Biochemist: The target is a MaoC family dehydratase from Labrys, and the sequence shown may be one domain of it.
Target: MKYFEDLAIGDIDEIGAFTFSAESIKRFARDYDPQRFHVDEAAAEASLYGGLIASGWQVAAIWMKLMVAHQETEVARAKLLGKPVVKLGPSPGFRNMVWAKPVRPGDTLRYSVEITAKKESASRPEWGIVSMLSSALNQHGEQAFKFDGVVFWERRA
Starting minibinder: NAEAERLAAEIERKNRLLDEADGSLSEDEIEKLADAALAVRARAKQFLDQNEDAASEASIRELRRRAERLSAKIERVFERLRAS

Computed backbone of the complex, before any changes:
Amino acid sequence: MKYFEDLAIGDIDEIGAFTFSAESIKRFARDYDPQRFHVDEAAAEASLYGGLIASGWQVAAIWMKLMVAHQETEVARAKLLGKPVVKLGPSPGFRNMVWAKPVRPGDTLRYSVEITAKKESASRPEWGIVSMLSSALNQHGEQAFKFDGVVFWERRA
Amino acid sequence: NAEAERLAAEIERKNRLLDEADGSLSEDEIEKLADAALAVRARAKQFLDQNEDAASEASIRELRRRAERLSAKIERVFERLRAS
């Protein structure tokens, strides 16, 4: 992982992929978004969706799961190479979250993060502020999910 | 556990690819393969941490065993890269 100063706008990381099974869709929805078309296949077929679909919140949660694993990979790599571990700070939020296409049982989403802007933090001078576009493409190359995020990024001392 | 079985299969594919990466791949290609293997290991660790209560299940024990073996191979690759 690069320090803030070494980031280039347009850098893209692929953070991983996830295949949504009917079981995983229903398990997530039962706990977190129990609308009938996310938990009951018969009700989903009768709905305007015409079949089971994943909660949009599951699609977003999988992004976070993959991002955490990706960060752990970067930390592990730095340690194995004897290099300093670059830290990420809090994320104050996101904007423009879009679930552009339904995600159905058997669909695989591939998640990516692109650096879209960076600026110095006036209130936290040990950090930079990094803007990122997160997105997911399905197995047909169609965009199913995106959002704009912000994260604090460690600067070189 | 179906997720444990899927992860174990991914881990085993990386184990095999690293075993086969004897003298035929460039240093850059081996590093990229080791980076991909690190990514799968991180997902396995996340799963194993979330499923500590089920650690005695055969599929979860097998995932842990394969992940530990992969970790050792990854470590050897990066030790060589660090020394160069």
All the structures, and all the verdicts on binding, are computed from modelled interfaces rather than measured. The first mutant combines E31Q and I74Y. In the starting design, Glu31 on the binder's second helix forms a salt bridge with the target's Arg77, and Ile74 on the third helix lightly brushes the target's Leu80. What happens?

Structural biologist: Predicted binding is weaker, so the starting design remains the current lead. Neither new side chain settles into a reliable modelled position. Gln31 is neutral and cannot keep the salt bridge, which may contribute, but the bulkier Tyr74 could matter too.

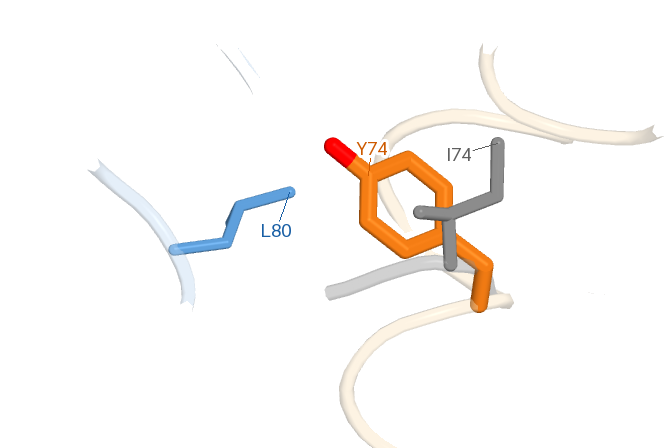
I74Y, laid onto the earlier pose near the target's Leu80, with the old side chain gray, the new one orange and the target blue. Here and below, any dashes link polar atoms that lie close in one sampled model; a bond that most other predictions lack is treated as absent in the text.

Biochemist: Next is Q50D, alone. Gln50 sits near the end of helix 2 and has no steady partner on the target. Does a negative charge there change anything?

Structural biologist: Predicted binding is essentially unchanged, and the change is not carried forward. The model doesn't place Asp50 with confidence. Since Gln50 had no steady contact, there was probably little to lose.

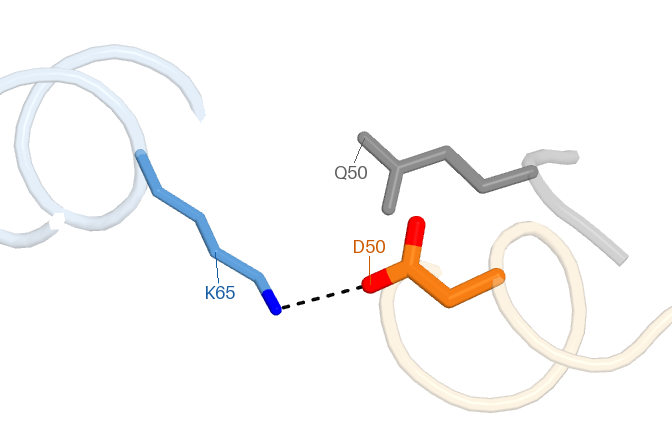
Q50D, shown with the target's Lys65.

Biochemist: Now L81M with R82V, both on helix 3. The binder's Leu81 just grazes the target's own Leu81. The binder's Arg82 hydrogen-bonds to the backbone of the target's Leu80 and lies against the target's Leu81.

Structural biologist: This mutant is disfavored by the calculation, and the current lead stands. Neither replacement has a dependable position. Valine has no polar group to replace arginine's hydrogen bond, a likely cost, though L81M may share the blame.

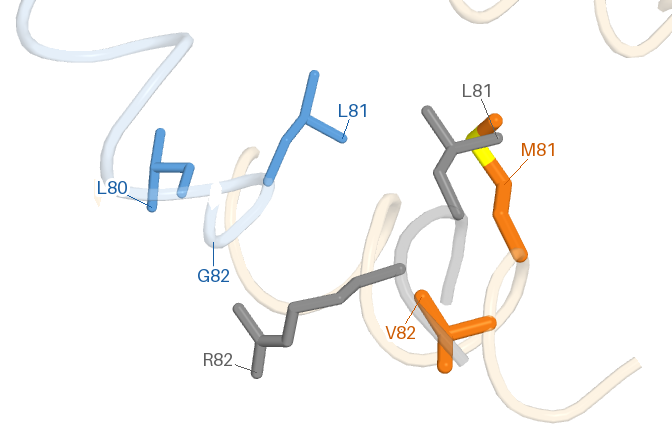
R82V and L81M, laid onto the earlier pose beside the target's Leu80, Leu81 and Gly82.

Biochemist: The next mutant pairs E31Y with Q46D. Glu31 holds the salt bridge to Arg77. Gln46, farther along helix 2, hydrogen-bonds to the backbone of the target's Lys65 and rests against that residue.

Structural biologist: Predicted affinity falls, so neither change is kept. The model is unsure where both new side chains go. Tyr31 lacks the negative charge that paired with Arg77, and Asp46 is shorter than glutamine; the two effects can't be separated here.

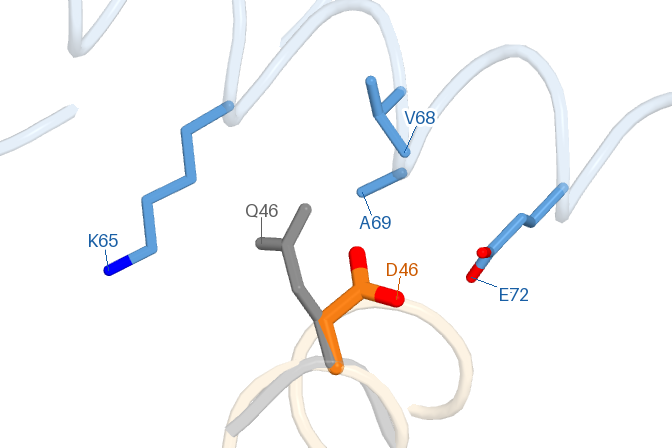
Q46D, laid onto the earlier pose near the target's Lys65, Val68, Ala69 and Glu72.

Biochemist: What about D35H with Q46R? Asp35, one turn after Glu31, also forms a salt bridge with Arg77 and packs against it. Gln46 has the Lys65 contacts just described.

Structural biologist: The calculation disfavors this one as well, and the current lead is unchanged. No trustworthy placement emerges for His35 or Arg46. Losing aspartate's negative charge beside Arg77 is a plausible cost, as is putting a positive arginine near Lys65.

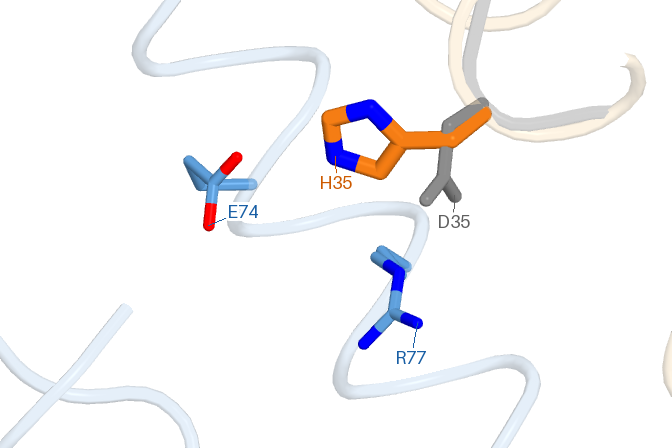
D35H, laid onto the earlier pose with the target's Glu74 and Arg77.

Biochemist: Then A42G and F78Q. Ala42, on helix 2, makes only slight contact with the target's Ala69, Glu72 and Thr73. Phe78, on helix 3, covers Arg77, Leu80 and Leu81.

Structural biologist: Predicted binding is weaker, and the current lead holds. The new residues aren't confidently positioned. Polar Gln78 is probably a poorer match than phenylalanine for the two leucines, but A42G came along with it, so the loss isn't assigned to either.

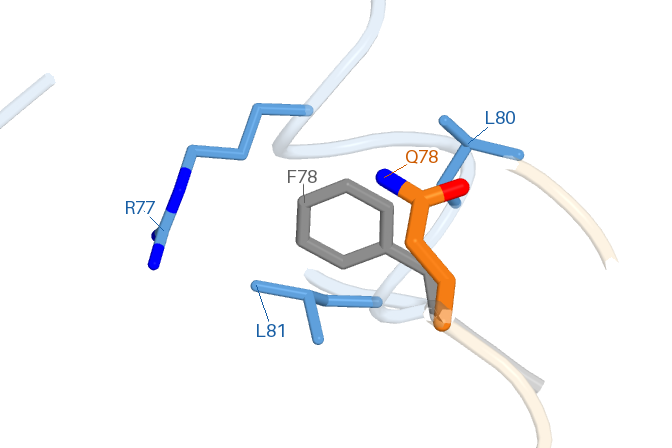
F78Q, laid onto the earlier pose against the target's Arg77, Leu80 and Leu81.

Biochemist: E31D keeps the negative charge facing Arg77. It arrives with L81Y, which replaces the leucine that grazes the target's Leu81. Is charge enough?

Structural biologist: Apparently not in this pairing: predicted affinity drops, and both changes are left behind. Neither side chain is modelled reliably. Aspartate is shorter than glutamate, so reach may matter as well as charge, though the larger Tyr81 could equally be at fault.

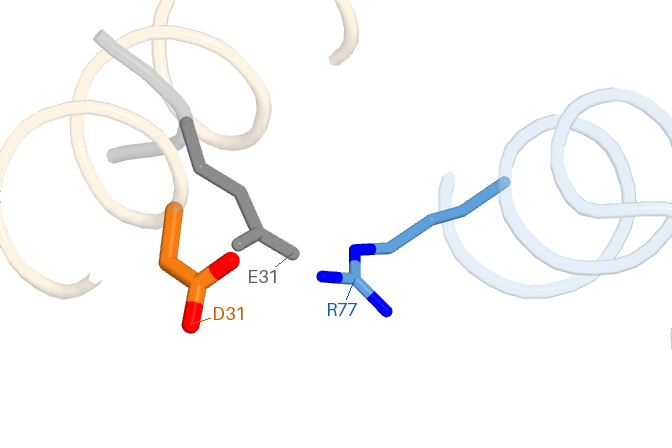
E31D, laid onto the earlier pose near the target's Arg77.

Biochemist: The next mutant has R43N and E75D. Arg43 on helix 2 only skims the target's Leu66 and Ala69, while Glu75 on helix 3 only skims Leu80.

Structural biologist: Even so, the calculation disfavors it, and the current lead remains. The positions of Asn43 and Asp75 are uncertain. Both replacements are shorter, which may remove some peripheral contact, but the light touches seen before don't fully explain the loss.

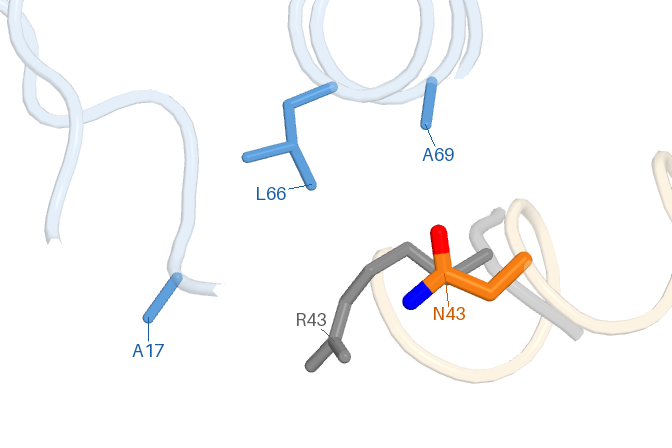
R43N, with the target's Ala17, Leu66 and Ala69.

Biochemist: L38I is a single, subtle change. Leu38, in the middle of helix 2, packs against the target's Thr73, Arg77 and Leu80. Would isoleucine do the same job?

Structural biologist: Predicted binding is weaker, so leucine stays. Isoleucine finds no confident placement. The two are equally greasy and nearly equal in size, so the shape of the side chain is the likelier issue.

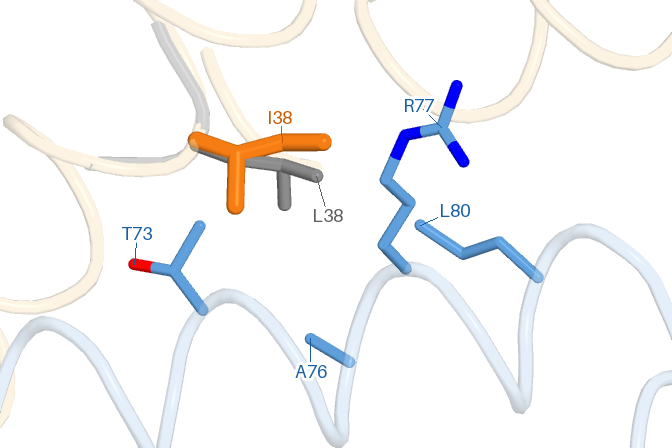
L38I, laid onto the earlier pose among the target's Thr73, Ala76, Arg77 and Leu80.

Biochemist: D35Y comes with R82V. Asp35 is salt-bridged to Arg77; Arg82 bonds to Leu80's backbone and packs on Leu81.

Structural biologist: Predicted affinity falls again, and the current lead is kept. Neither Tyr35 nor Val82 can be placed with assurance. Tyrosine lacks aspartate's charge and valine lacks arginine's polar group, so either loss, or both, could be responsible.

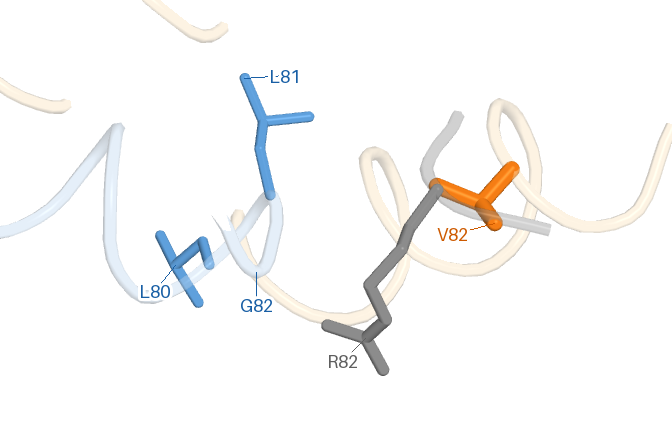
R82V, laid onto the earlier pose beside the target's Leu80, Leu81 and Gly82.

Biochemist: Here Q46S stands alone. Gln46 reaches Lys65, both through its backbone hydrogen bond and by packing. Can a small polar residue substitute?

Structural biologist: It is disfavored by the calculation, and Gln46 stays. Ser46 has no settled pose. Serine is polar but much shorter, so it probably can't span the same distance.

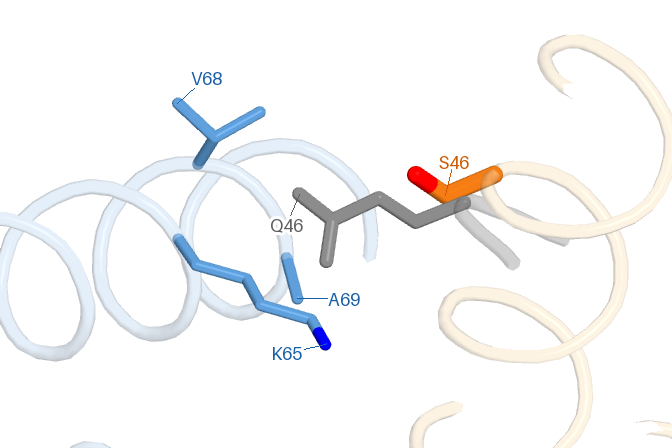
Q46S, with the target's Lys65, Val68 and Ala69.

Biochemist: K45R is also alone. Lys45, on helix 2, lightly touches the target's Glu72.

Structural biologist: Predicted binding is about the same, so lysine remains in the current lead. Arg45 does form a modelled salt bridge with Glu72, but that brings no predicted gain. Both residues are positive, which may be why the swap is tolerated.

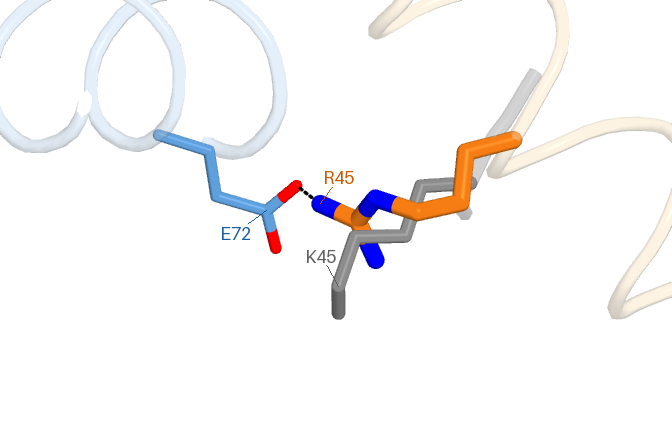
K45R, with the target's Glu72.

Biochemist: Now F78N without a partner. Phe78 packs against Arg77, Leu80 and Leu81.

Structural biologist: Predicted binding is weaker, and this time the loss belongs to position 78 alone. Phe78 is retained. Asn78 isn't confidently placed; it is small and polar, likely a poor replacement for an aromatic ring facing leucines.

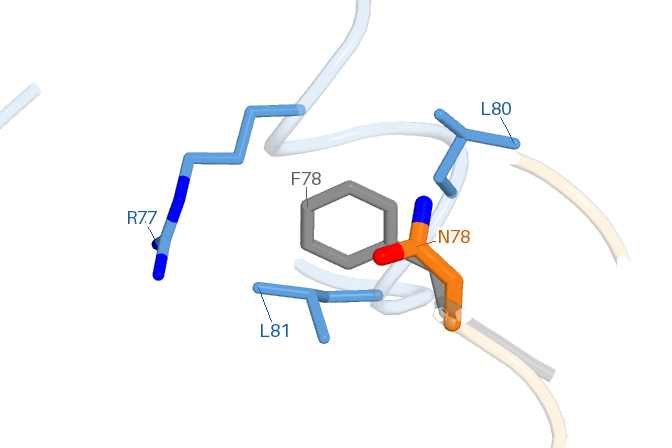
F78N, laid onto the earlier pose against the target's Arg77, Leu80 and Leu81.

Biochemist: Q46Y tries bulk at the position that contacts Lys65 and its backbone.

Structural biologist: Predicted affinity falls, and the current lead keeps Gln46. The model gives Tyr46 no dependable position. A large aromatic ring probably doesn't fit where the slimmer glutamine did.

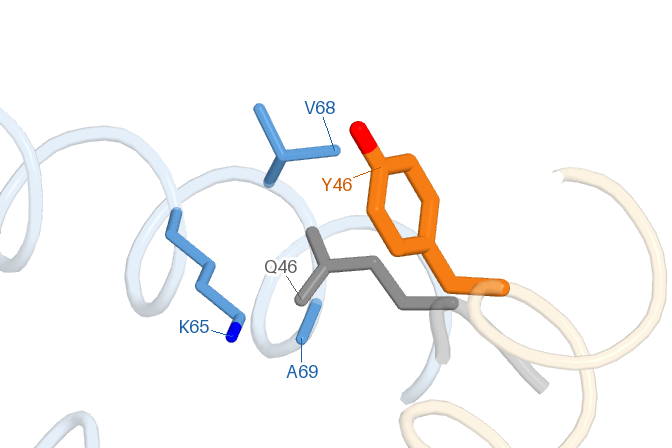
Q46Y, with the target's Lys65, Val68 and Ala69.

Biochemist: I30R and D49S come together. Both residues are on helix 2, and neither Ile30 nor Asp49 has a steady contact with the target.

Structural biologist: This mutant is favored by the calculation. It becomes the current lead, with both changes carried forward. Arg30 and Ser49 still make no steady target contact, so the contacts don't explain the gain, and it can't be credited to one change.

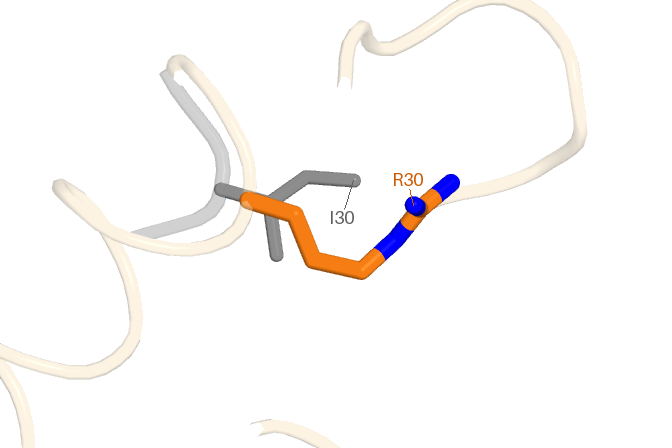
I30R; no target residue is close enough to be drawn.

Biochemist: On that new background, E31H is paired with A42G. Glu31 bridges to Arg77, and Ala42 now packs on the target's Ala69.

Structural biologist: Predicted binding is weaker, and the current lead survives. His31 has no steady target contact, and Gly42 only grazes Ala69 and Thr73. Arg82 gains packing on Leu80, but evidently not enough to compensate. Loss of the negative charge at 31 and of the methyl group at 42 may both contribute.

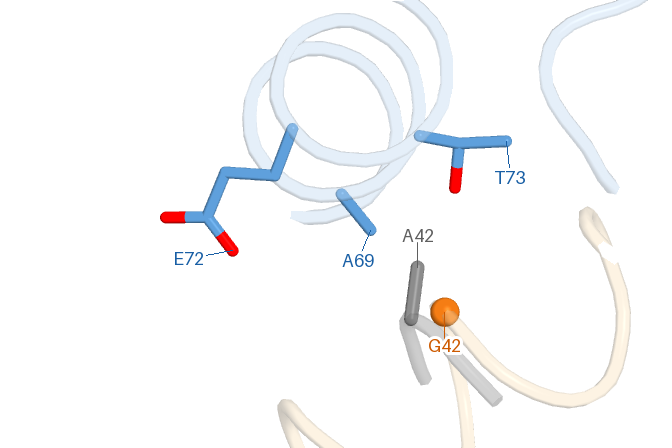
A42G, with the target's Ala69, Glu72 and Thr73.

Biochemist: A8I is on helix 1, where Ala8 has no steady contact with the target. Can a change there matter?

Structural biologist: Very much: predicted binding is far stronger, and A8I joins the current lead. Ile8 doesn't touch the target steadily either, but the whole pose shifts. Glu31 gains a salt bridge with Lys83 and packing on Leu81, which Ala34 also reaches. In exchange, packing is lost between Gln46 and Lys65, Phe78 and Arg77, and Arg82 and Leu81. The effect is presumably indirect, perhaps through the larger greasy side chain's influence on the binder itself.

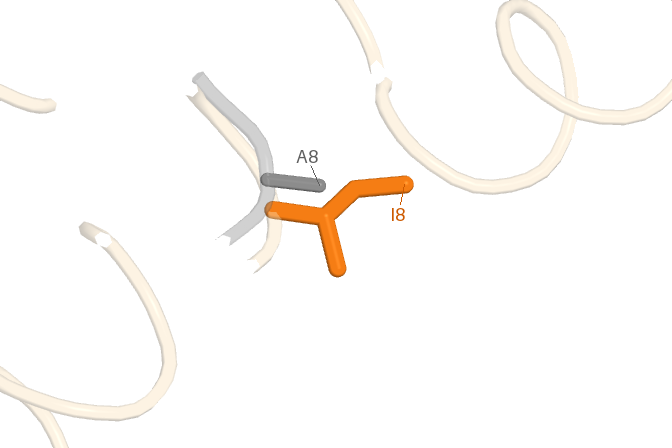
A8I, with the old binder laid onto the new pose; no target residue is close enough to be drawn.

Biochemist: A37V comes with Q50D, which is back in a different setting. Ala37 has no steady target contact, while Gln50 now packs on the target's Phe18.

Structural biologist: Predicted affinity rises, and both changes are carried forward. Val37 still lacks a steady contact, but Asp50 forms a salt bridge with Lys65. Those opposite charges offer a plausible reason, although A37V may also contribute.

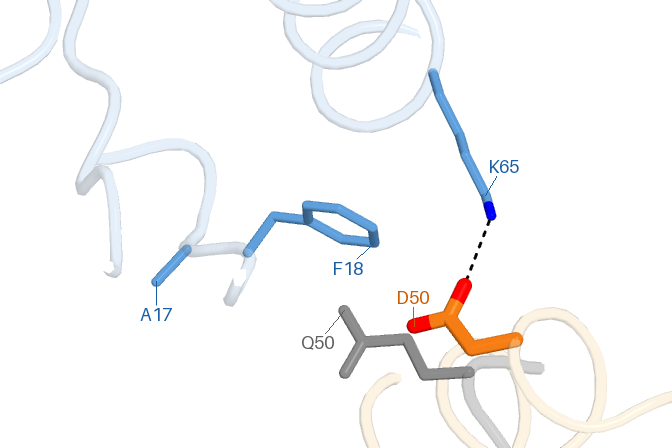
Q50D, with the target's Ala17, Phe18 and Lys65.

Biochemist: So which design finishes as the best?

Structural biologist: This last mutant does, carrying I30R, D49S, A8I, A37V and Q50D. Its predicted binding is far stronger than the starting design's, and its modelled interface is confident.
Final design: NAEAERLIAEIERKNRLLDEADGSLSEDEREKLADAVLAVRARAKQFLSDNEDAASEASIRELRRRAERLSAKIERVFERLRAS

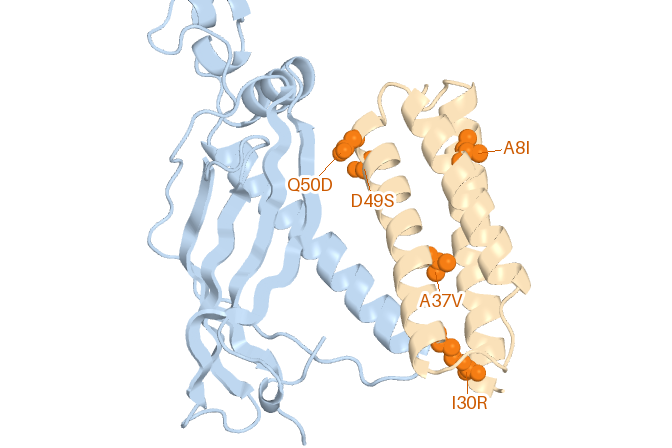
The whole final complex, with the target pale blue, the binder pale orange and the side chains that differ from the start as orange spheres.

Biochemist: What does this target want from a binder?

Structural biologist: The predictions favor negative charge facing its basic patch. In the final model, Glu31 bridges Arg77 and Lys83, Asp35 bridges Arg77, Asp50 bridges Lys65, and Asp53 bridges Arg27. Every replacement tried at 31 or 35 ranks worse, even aspartate at 31, but always alongside another change, so that lesson is probable rather than isolated. Asp50 helps only in the later background, together with A37V.

Biochemist: And the greasy and polar positions?

Structural biologist: Keep leucine at 38 and an aromatic phenylalanine at 78, against the Leu80 region; isoleucine at 38 and asparagine at 78 each lose on their own. Keep glutamine at 46: serine and tyrosine fail there alone, and its modelled hydrogen bond now goes to Ala17's backbone. Arg82 also looks worth keeping for its bonds to the backbone of Lys79 and Leu80, though valine was tested only in company. A positive residue suits 45, beside Glu72, with lysine and arginine about equal.

Biochemist: What should a designer avoid?

Structural biologist: The predictions advise against polar residues in place of Phe78, and against trimming or bulking up Gln46. Nor should positions away from the target be ignored: A8I makes no steady contact, yet brings a large predicted gain. Whether any of these designs truly binds remains unknown.